The target is a BspA family leucine-rich repeat surface protein from an uncultured Brachyspira species.

Target sequence: MRKEFQPKTREELLKLLKYEDINLGSIDTSFITNMSVLCKYSKRKDFSGIETWDTSNVEKMEYMFYGAQKFNQNINNWNIDKLKYVYDMFGNTLALDGNNVIEIYLKFYCNKNTKKAFKQLDNLLNKSNDIKKFYQAALRYNKKSAAEIIKKIENNYYDELKDLI

Starting minibinder sequence: MLTEDEKFVAGIIEELRKKLEKAKSKEEQRRIVDKFIDRFEGNDKLLDIFLERLEDLMEEFDA

Predicted structure:
Amino acid sequence: MRKEFQPKTREELLKLLKYEDINLGSIDTSFITNMSVLCKYSKRKDFSGIETWDTSNVEKMEYMFYGAQKFNQNINNWNIDKLKYVYDMFGNTLALDGNNVIEIYLKFYCNKNTKKAFKQLDNLLNKSNDIKKFYQAALRYNKKSAAEIIKKIENNYYDELKDLI
Amino acid sequence: MLTEDEKFVAGIIEELRKKLEKAKSKEEQRRIVDKFIDRFEGNDKLLDIFLERLEDLMEEFDA
């Protein structure tokens, strides 16, 4: 009753998303394991409600928001414990503030794909509107694989950070 | 020990590689990849195989 729709497959979920006016918070995504390409080139202007999606069983999110130019919803609370594939998930997301997805990047790249952690976090930093907030998130995570981006921020953005010290 | 689906996708990956080698910009590469992804519409099984192989392929062009 709280959720109007409960798609069982990626294809059913994709069909629902073709309705640009659907309330994303009305969708129970708990059965979904694959969200690849789901919102690629989405013209949706408001992604409100997507933050409530249950992503705990999702393994694939490649290209999920690629080219979704209005996407800027905070999804840092998403459970990505089973997430394995994220290639180009946010490619060409022109409106995205990196701080709205920083926890996904920290959890995925600093724990699961540490070889790419610095490059991916640096790319996200370049899309971030608040360097202090980004820095504080990286510090709270305090993983060896995040140390390089933390040092780059301290060296290159000292003037923005001195109020924190 | 490739399945028939894996063999089919491997051929598509090689077709993509050849087009990516001729691309003159990152933007052109992304446009090419977009078209290849669209070819798997309605076939999540083949799409899954393709996307897993795509990441490995794109690392060759990002190095």

Every structure and binding outcome described here came from computation, and none was measured in an experiment.

## Step 1: Leu51 to histidine

Relative to the starting design, L51H made the predicted interaction with the target much weaker. Leu51, in the binder's third helix, had rested against the target's Glu62. With histidine there, the binder could no longer be placed on the target with confidence, so no new contacts could be read. A polar ring was probably a poor substitute for a flexible hydrocarbon side chain at this site. The swap was dropped.

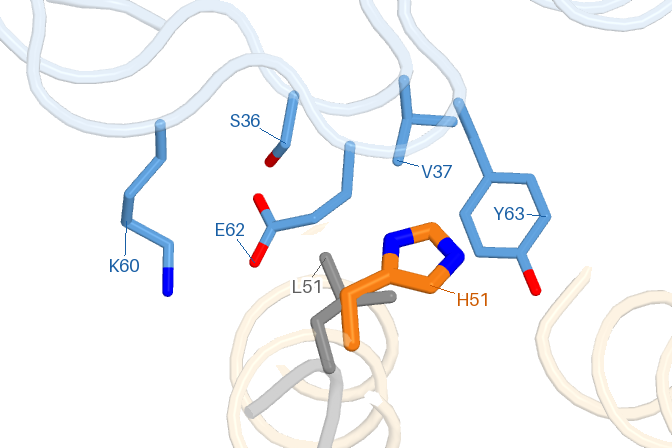
L51H near the target's Val37, Glu62 and Tyr63, with the old side chain in gray, the new one in orange and target residues in blue. The close-ups each come from a single predicted structure, whose polar contacts are dashed; some don't hold up in repeat predictions, and the text doesn't count them.

## Step 2: Asp34 to alanine

When D34A was applied to the binder, predicted binding went up. Asp34, in the second helix, had formed a salt bridge with the target's Lys40 and had both touched and hydrogen-bonded to its Tyr41. Alanine kept only the nonpolar contact with Tyr41, and the binder's Glu52 also lost its salt bridge to the target's Lys60.

A charged group must shed water to enter an interface, and the aspartate's bonds may not have repaid that cost. Alanine also favors a helix. D34A was carried forward in the best design so far.

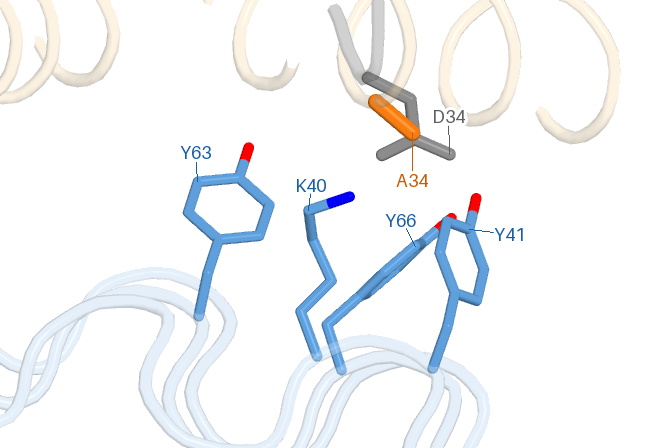
D34A with the target's Lys40, Tyr41, Tyr63 and Tyr66.

## Step 3: Ile37 to leucine, Glu55 to tyrosine

With I37L/E55Y in place, predicted binding fell. In the second helix, the binder's Ile37 had sat against the target's Val37, Lys40 and Tyr63, and leucine reached only the last two. In the third helix, Glu55 had lain along the target's Tyr87 and paired with its Lys116, whereas tyrosine found no lasting partner.

The binder's Ala34 shifted from the target's Tyr41 to Tyr66 and gained a backbone hydrogen bond to Lys40. Both swaps gave up contacts, so the loss could not be assigned to either alone. Neither was kept.

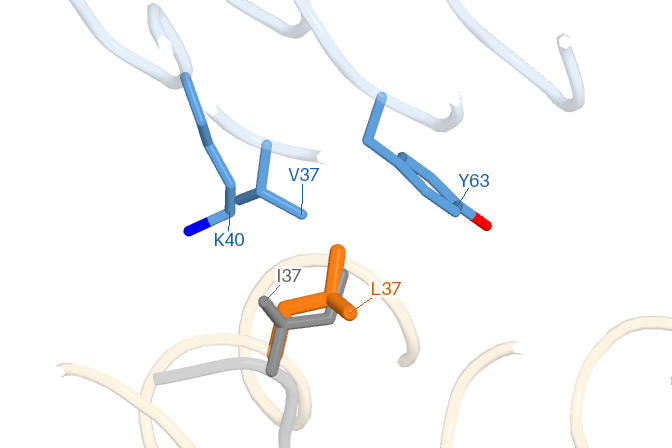
I37L with the target's Val37, Lys40 and Tyr63.

## Step 4: Glu52 to aspartate

The E52D variant was predicted to bind less strongly than the best design so far. Glu52, in the third helix, only grazed the target's Lys60 and Tyr85. The shorter aspartate formed a salt bridge with Lys60, but the binder's Asp48 lost its contact with that lysine, and Leu51 came away from the target's Tyr63.

New contacts elsewhere, including a salt bridge from the binder's Asp62 to the target's Lys116, did not compensate. Disturbed packing, or aspartate's poorer fit in a helix, may have outweighed the added charge pairs. Glu52 stayed.

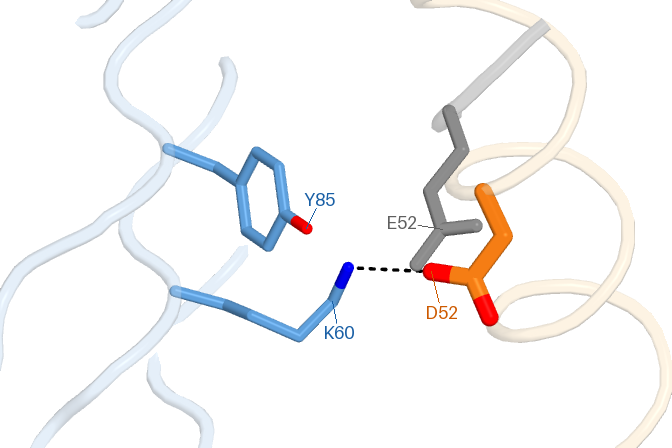
E52D with the target's Lys60 and Tyr85.

## Step 5: Glu52 to lysine

After E52K, the binder likely bound as before. Lysine gave up the glutamate's faint contacts and made no stable ones of its own, while the binder's Arg30 gained a backbone hydrogen bond to the target's Tyr66. Tolerance of a reversed charge suggested that position 52 contributed little directly. Lysine and glutamate both suit a helix, which may be why they fared better than aspartate. The swap was not adopted.

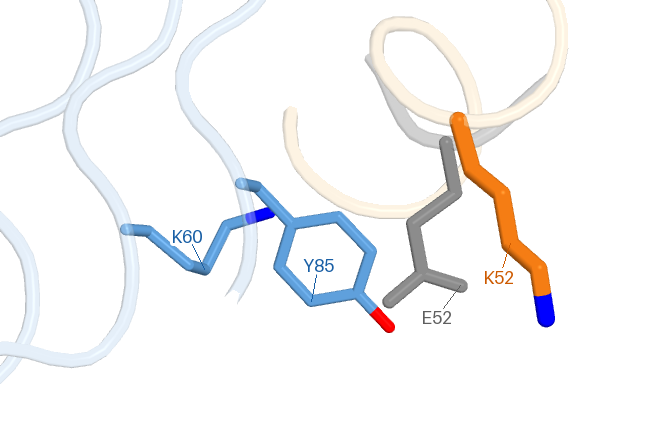
E52K with the target's Lys60 and Tyr85.

## Step 6: Glu55 to arginine

The E55R variant's affinity was estimated to be higher than that of the best design so far. Glutamate had faced the target's Tyr87 and Lys116. Arginine instead formed a salt bridge with the target's Glu62 and lay against Tyr85, although this brought it close to the like charge of Lys60. Among other shifts, the binder's Ala34 again moved toward the target's Tyr66 and Lys40, and Val33 eased away from Tyr63.

Arginine can rest against an aromatic ring while its charged tip reaches a carboxylate. That combination, unavailable to glutamate or tyrosine, plausibly outweighed the repulsion. E55R joined D34A.

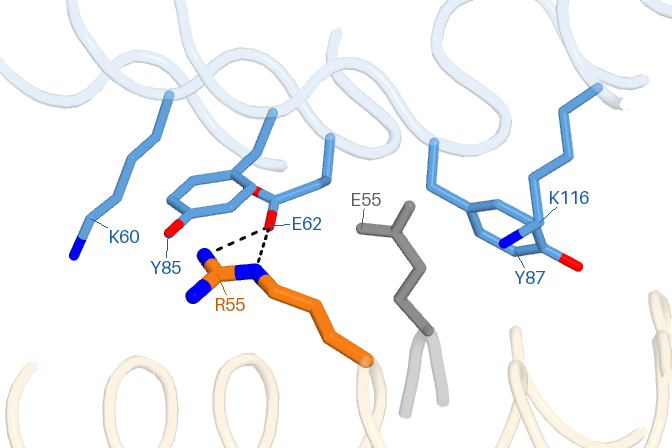
E55R among the target's Lys60, Glu62, Tyr85, Tyr87 and Lys116.

## Step 7: Val33 to alanine

Relative to the best design so far, V33A made the predicted interaction much stronger. Both valine and alanine at this second-helix position merely brushed the target's Tyr63, so the differences lay elsewhere. The binder's Ala34 gained contact with Tyr63 and its Asp62 hydrogen-bonded to the target's Tyr87, while its Arg30 lost a salt bridge to the target's Asp88.

Removing a branched side chain may have let the helix settle more closely around Tyr63, and may also have steadied the helix itself. V33A was carried forward.

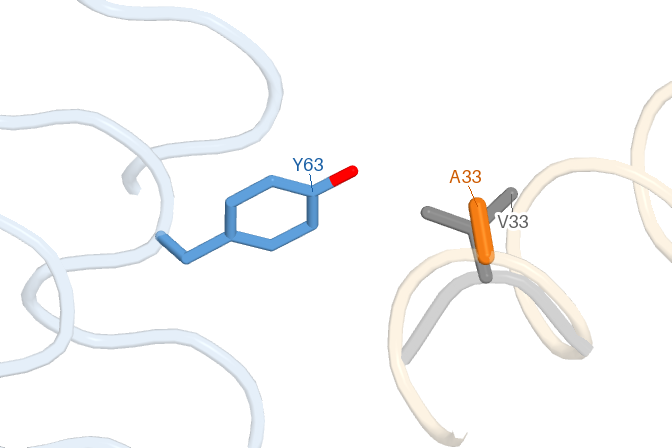
V33A beside the target's Tyr63.

## Step 8: Leu2 to methionine

When L2M was applied, predicted binding stayed flat. Position 2 lay in the loop at the start of the binder, where neither side chain made sustained contact with the target. Exchanging similar hydrophobic residues away from the interface offered little to gain, and Leu2 was retained.

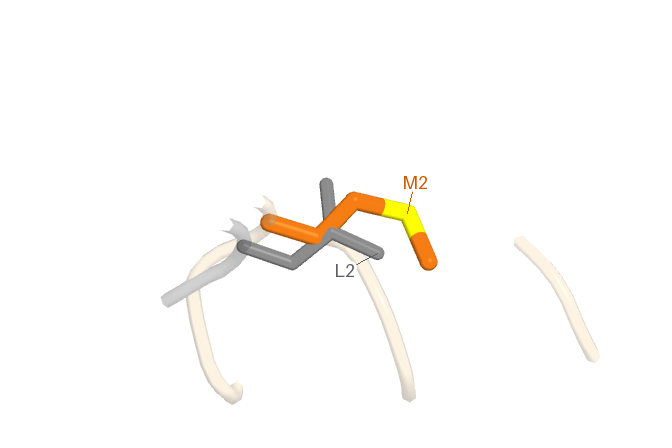
L2M, with no target residue close enough to be drawn.

## Step 9: Arg31 to lysine

With R31K in place, predicted binding stayed level. Arginine and lysine, in the second helix, each just skimmed the target's Tyr66, and the swap preserved the positive charge. The binder's Arg30 regained its salt bridge to the target's Asp88 with no evident benefit, suggesting that this pair counted for little. Arg31 stayed.

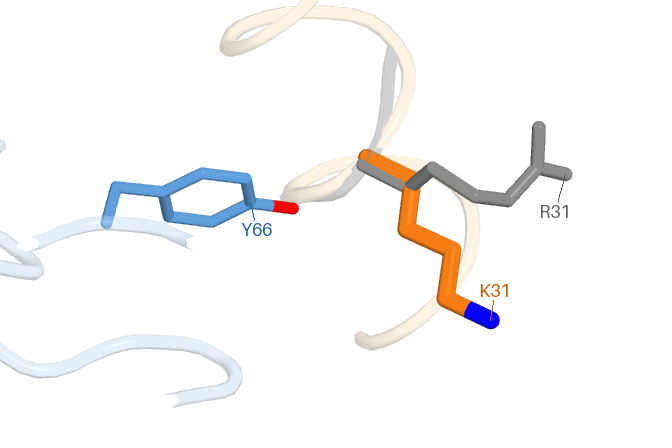
R31K beside the target's Tyr66.

## Step 10: Asp38 to serine

The D38S variant was predicted to bind less strongly than the best design so far. Asp38, in the second helix, had formed a salt bridge with the target's Lys40, and serine offered only a neutral hydrogen bond. The binder's Asp48 also lost its hydrogen bond to the target's Asn34.

Although an aspartate near Lys40 had been dispensable at binder position 34, this one appeared useful, perhaps because it was better placed to meet the lysine. Asp38 was retained.

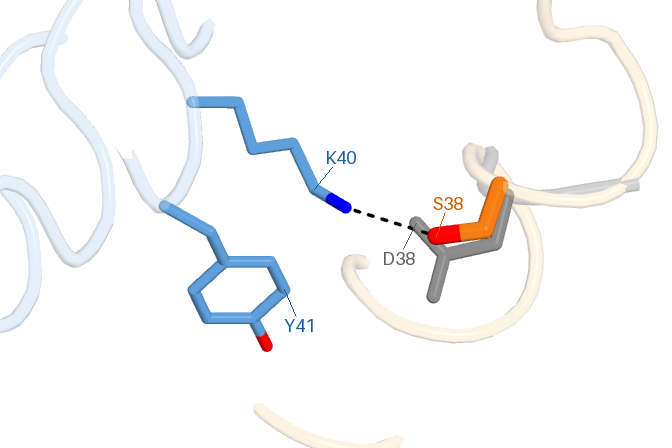
D38S with the target's Lys40 and Tyr41.

## Step 11: Met58 to glutamine

After M58Q, the binder likely bound about as tightly as before. Met58, in the third helix, had leaned on the target's Tyr87. Glutamine kept that contact and added a hydrogen bond to the target's Tyr63. However, the binder's Glu59 lost its salt bridge to the target's Lys116, and its Asp62 lost the hydrogen bond to Tyr87. Gains and losses may have cancelled, and the swap was not adopted.

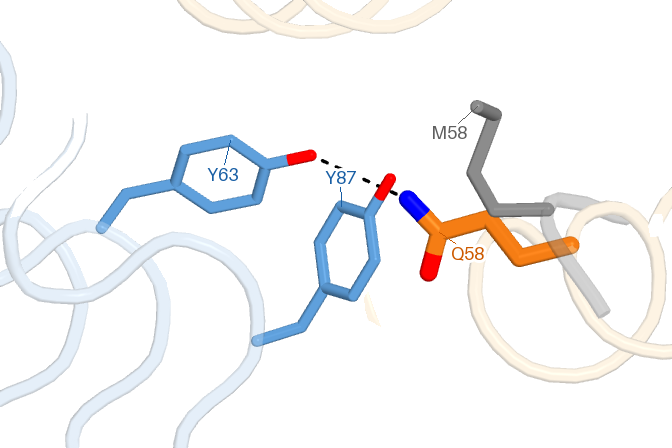
M58Q with the target's Tyr63 and Tyr87.

## Step 12: Met58 to arginine, Ala63 to serine

The affinity of the M58R/A63S variant was estimated to be close to that of the best design so far. Arginine preserved methionine's contact with the target's Tyr87, hydrogen-bonded to Tyr63 and formed a salt bridge with Glu62. At the binder's tail, serine gave up Ala63's slight contact with the target's Lys116.

The binder's Glu59 and Asp62 lost the same bonds as in the previous step, while Arg30 paired with the target's Asp88. Position 58 seemed to accept varied long side chains that could lie along Tyr87, with no net reward for extra polar bonds. Neither swap was kept.

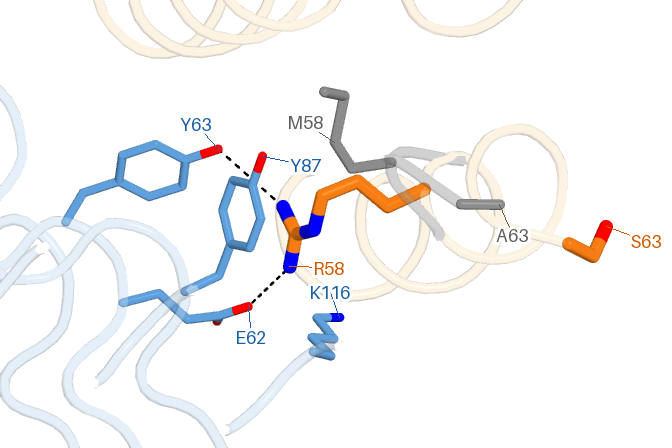
M58R/A63S with the target's Glu62, Tyr63, Tyr87 and Lys116.

## Step 13: Ala33 to isoleucine, Asp62 to methionine

Relative to the best design so far, A33I/D62M made the predicted interaction much weaker. Like alanine, isoleucine only grazed the target's Tyr63, though it also brushed Tyr87. In the binder's terminal loop, Asp62 had touched and hydrogen-bonded to Tyr87, whereas methionine scarcely reached the target's Lys116.

The binder's Ala34, Leu51 and Leu54 all lost contact with Tyr63. Bulk at position 33 may have pushed them away, which would agree with step 7, but the paired swaps left the cause unresolved. Both were dropped.

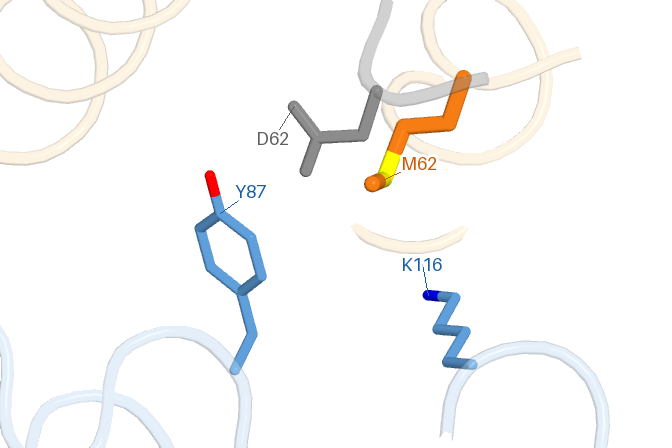
D62M with the target's Tyr87 and Lys116.

## Step 14: Leu51 to asparagine

When L51N was applied, predicted binding went down sharply. In the best design so far, Leu51 sat against the target's Tyr63. Asparagine, like histidine earlier, left no reliable model of the complex. Since asparagine is close to leucine in size, the results together pointed to a need for hydrophobic character at this position. Leu51 stayed.

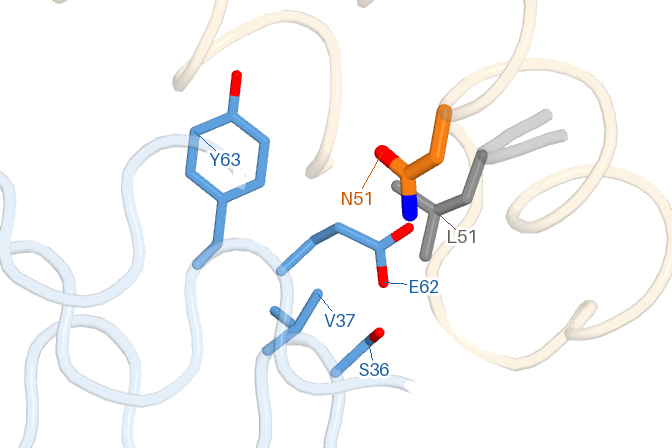
L51N near the target's Ser36, Val37, Glu62 and Tyr63.

## Step 15: Ala34 to glycine

With A34G in place, predicted binding fell steeply. Glycine kept the backbone hydrogen bond to the target's Lys40 but lost alanine's contacts with Tyr63 and Tyr66. The binder's Leu51 also parted from Tyr63, and its Asp62 no longer hydrogen-bonded to the target's Tyr87.

Alanine had now outperformed both aspartate and glycine. Its methyl group probably filled the space by the tyrosines without burying a charge, while glycine may also have loosened the helix. Ala34 was retained.

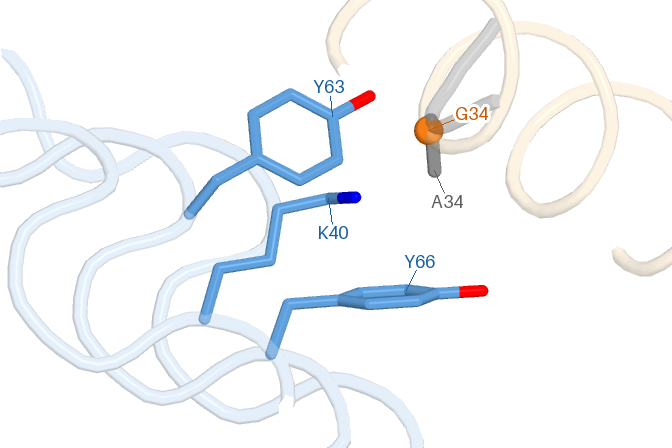
A34G with the target's Lys40, Tyr63 and Tyr66.

## Step 16: Ile37 to valine, Leu54 to asparagine

The I37V/L54N variant was predicted to bind more strongly than the best design so far. Valine preserved isoleucine's contacts with the target's Val37, Lys40 and Tyr63. In the third helix, asparagine replaced Leu54's nonpolar contact with Tyr63 by a hydrogen bond. The binder's Asp38 gained contact and a hydrogen bond with the target's Tyr41, while its Asp62 lost the hydrogen bond to Tyr87.

A smaller residue at 37 may have allowed a closer fit, and asparagine may have satisfied the hydroxyl of Tyr63, but neither swap was tested alone. Both were kept.

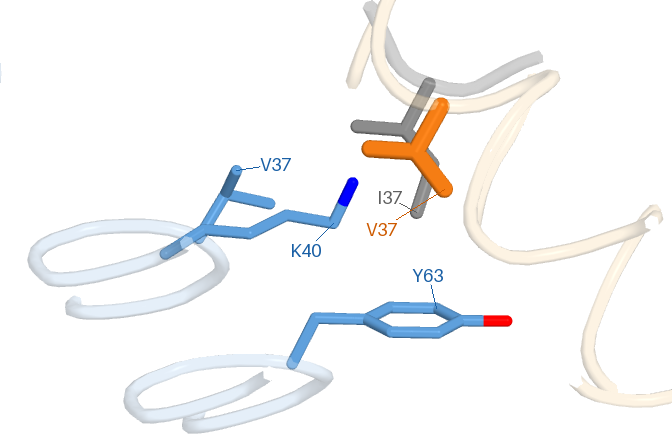
I37V with the target's Val37, Lys40 and Tyr63.

## The final design

The best design overall carried V33A/D34A/I37V/L54N/E55R. It was predicted to bind far better than the starting design, and its interface was modelled with confidence.

Final sequence: MLTEDEKFVAGIIEELRKKLEKAKSKEEQRRIAAKFVDRFEGNDKLLDIFLERNRDLMEEFDA

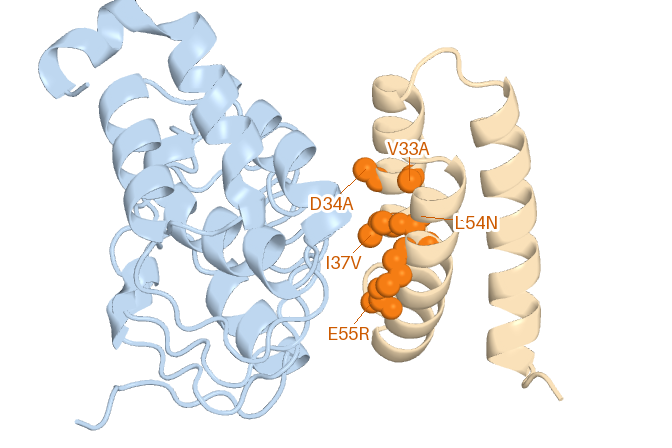
The final complex, with the target in pale blue, the binder in pale orange and the side chains that differ from the start as orange spheres.

## What the target wants from a binder

The predictions favored a close fit of the binder's second and third helices around the target's Tyr63. That meant alanine at binder positions 33 and 34 and hydrophobic leucine at 51. Valine at 37, against the target's Val37, was favored in combination with a hydrogen-bonding asparagine at 54.

Around this center, the predictions favored specific charges: Asp38 facing the target's Lys40 and Tyr41, and Arg55 reaching its Glu62 and Tyr85. Position 58 accepted several long side chains against the target's Tyr87. The binder's Asp44, Asp48 and Glu59 met the target's Arg10, Asn34 and Lys116, respectively, but were never varied.

The predictions argued against polar residues at binder position 51, glycine or aspartate at 34, branched side chains at 33, serine at 38 and aspartate at 52. Added salt bridges often brought no predicted gain, and every variant modelled with Leu51 drawn away from the target's Tyr63 fared worse.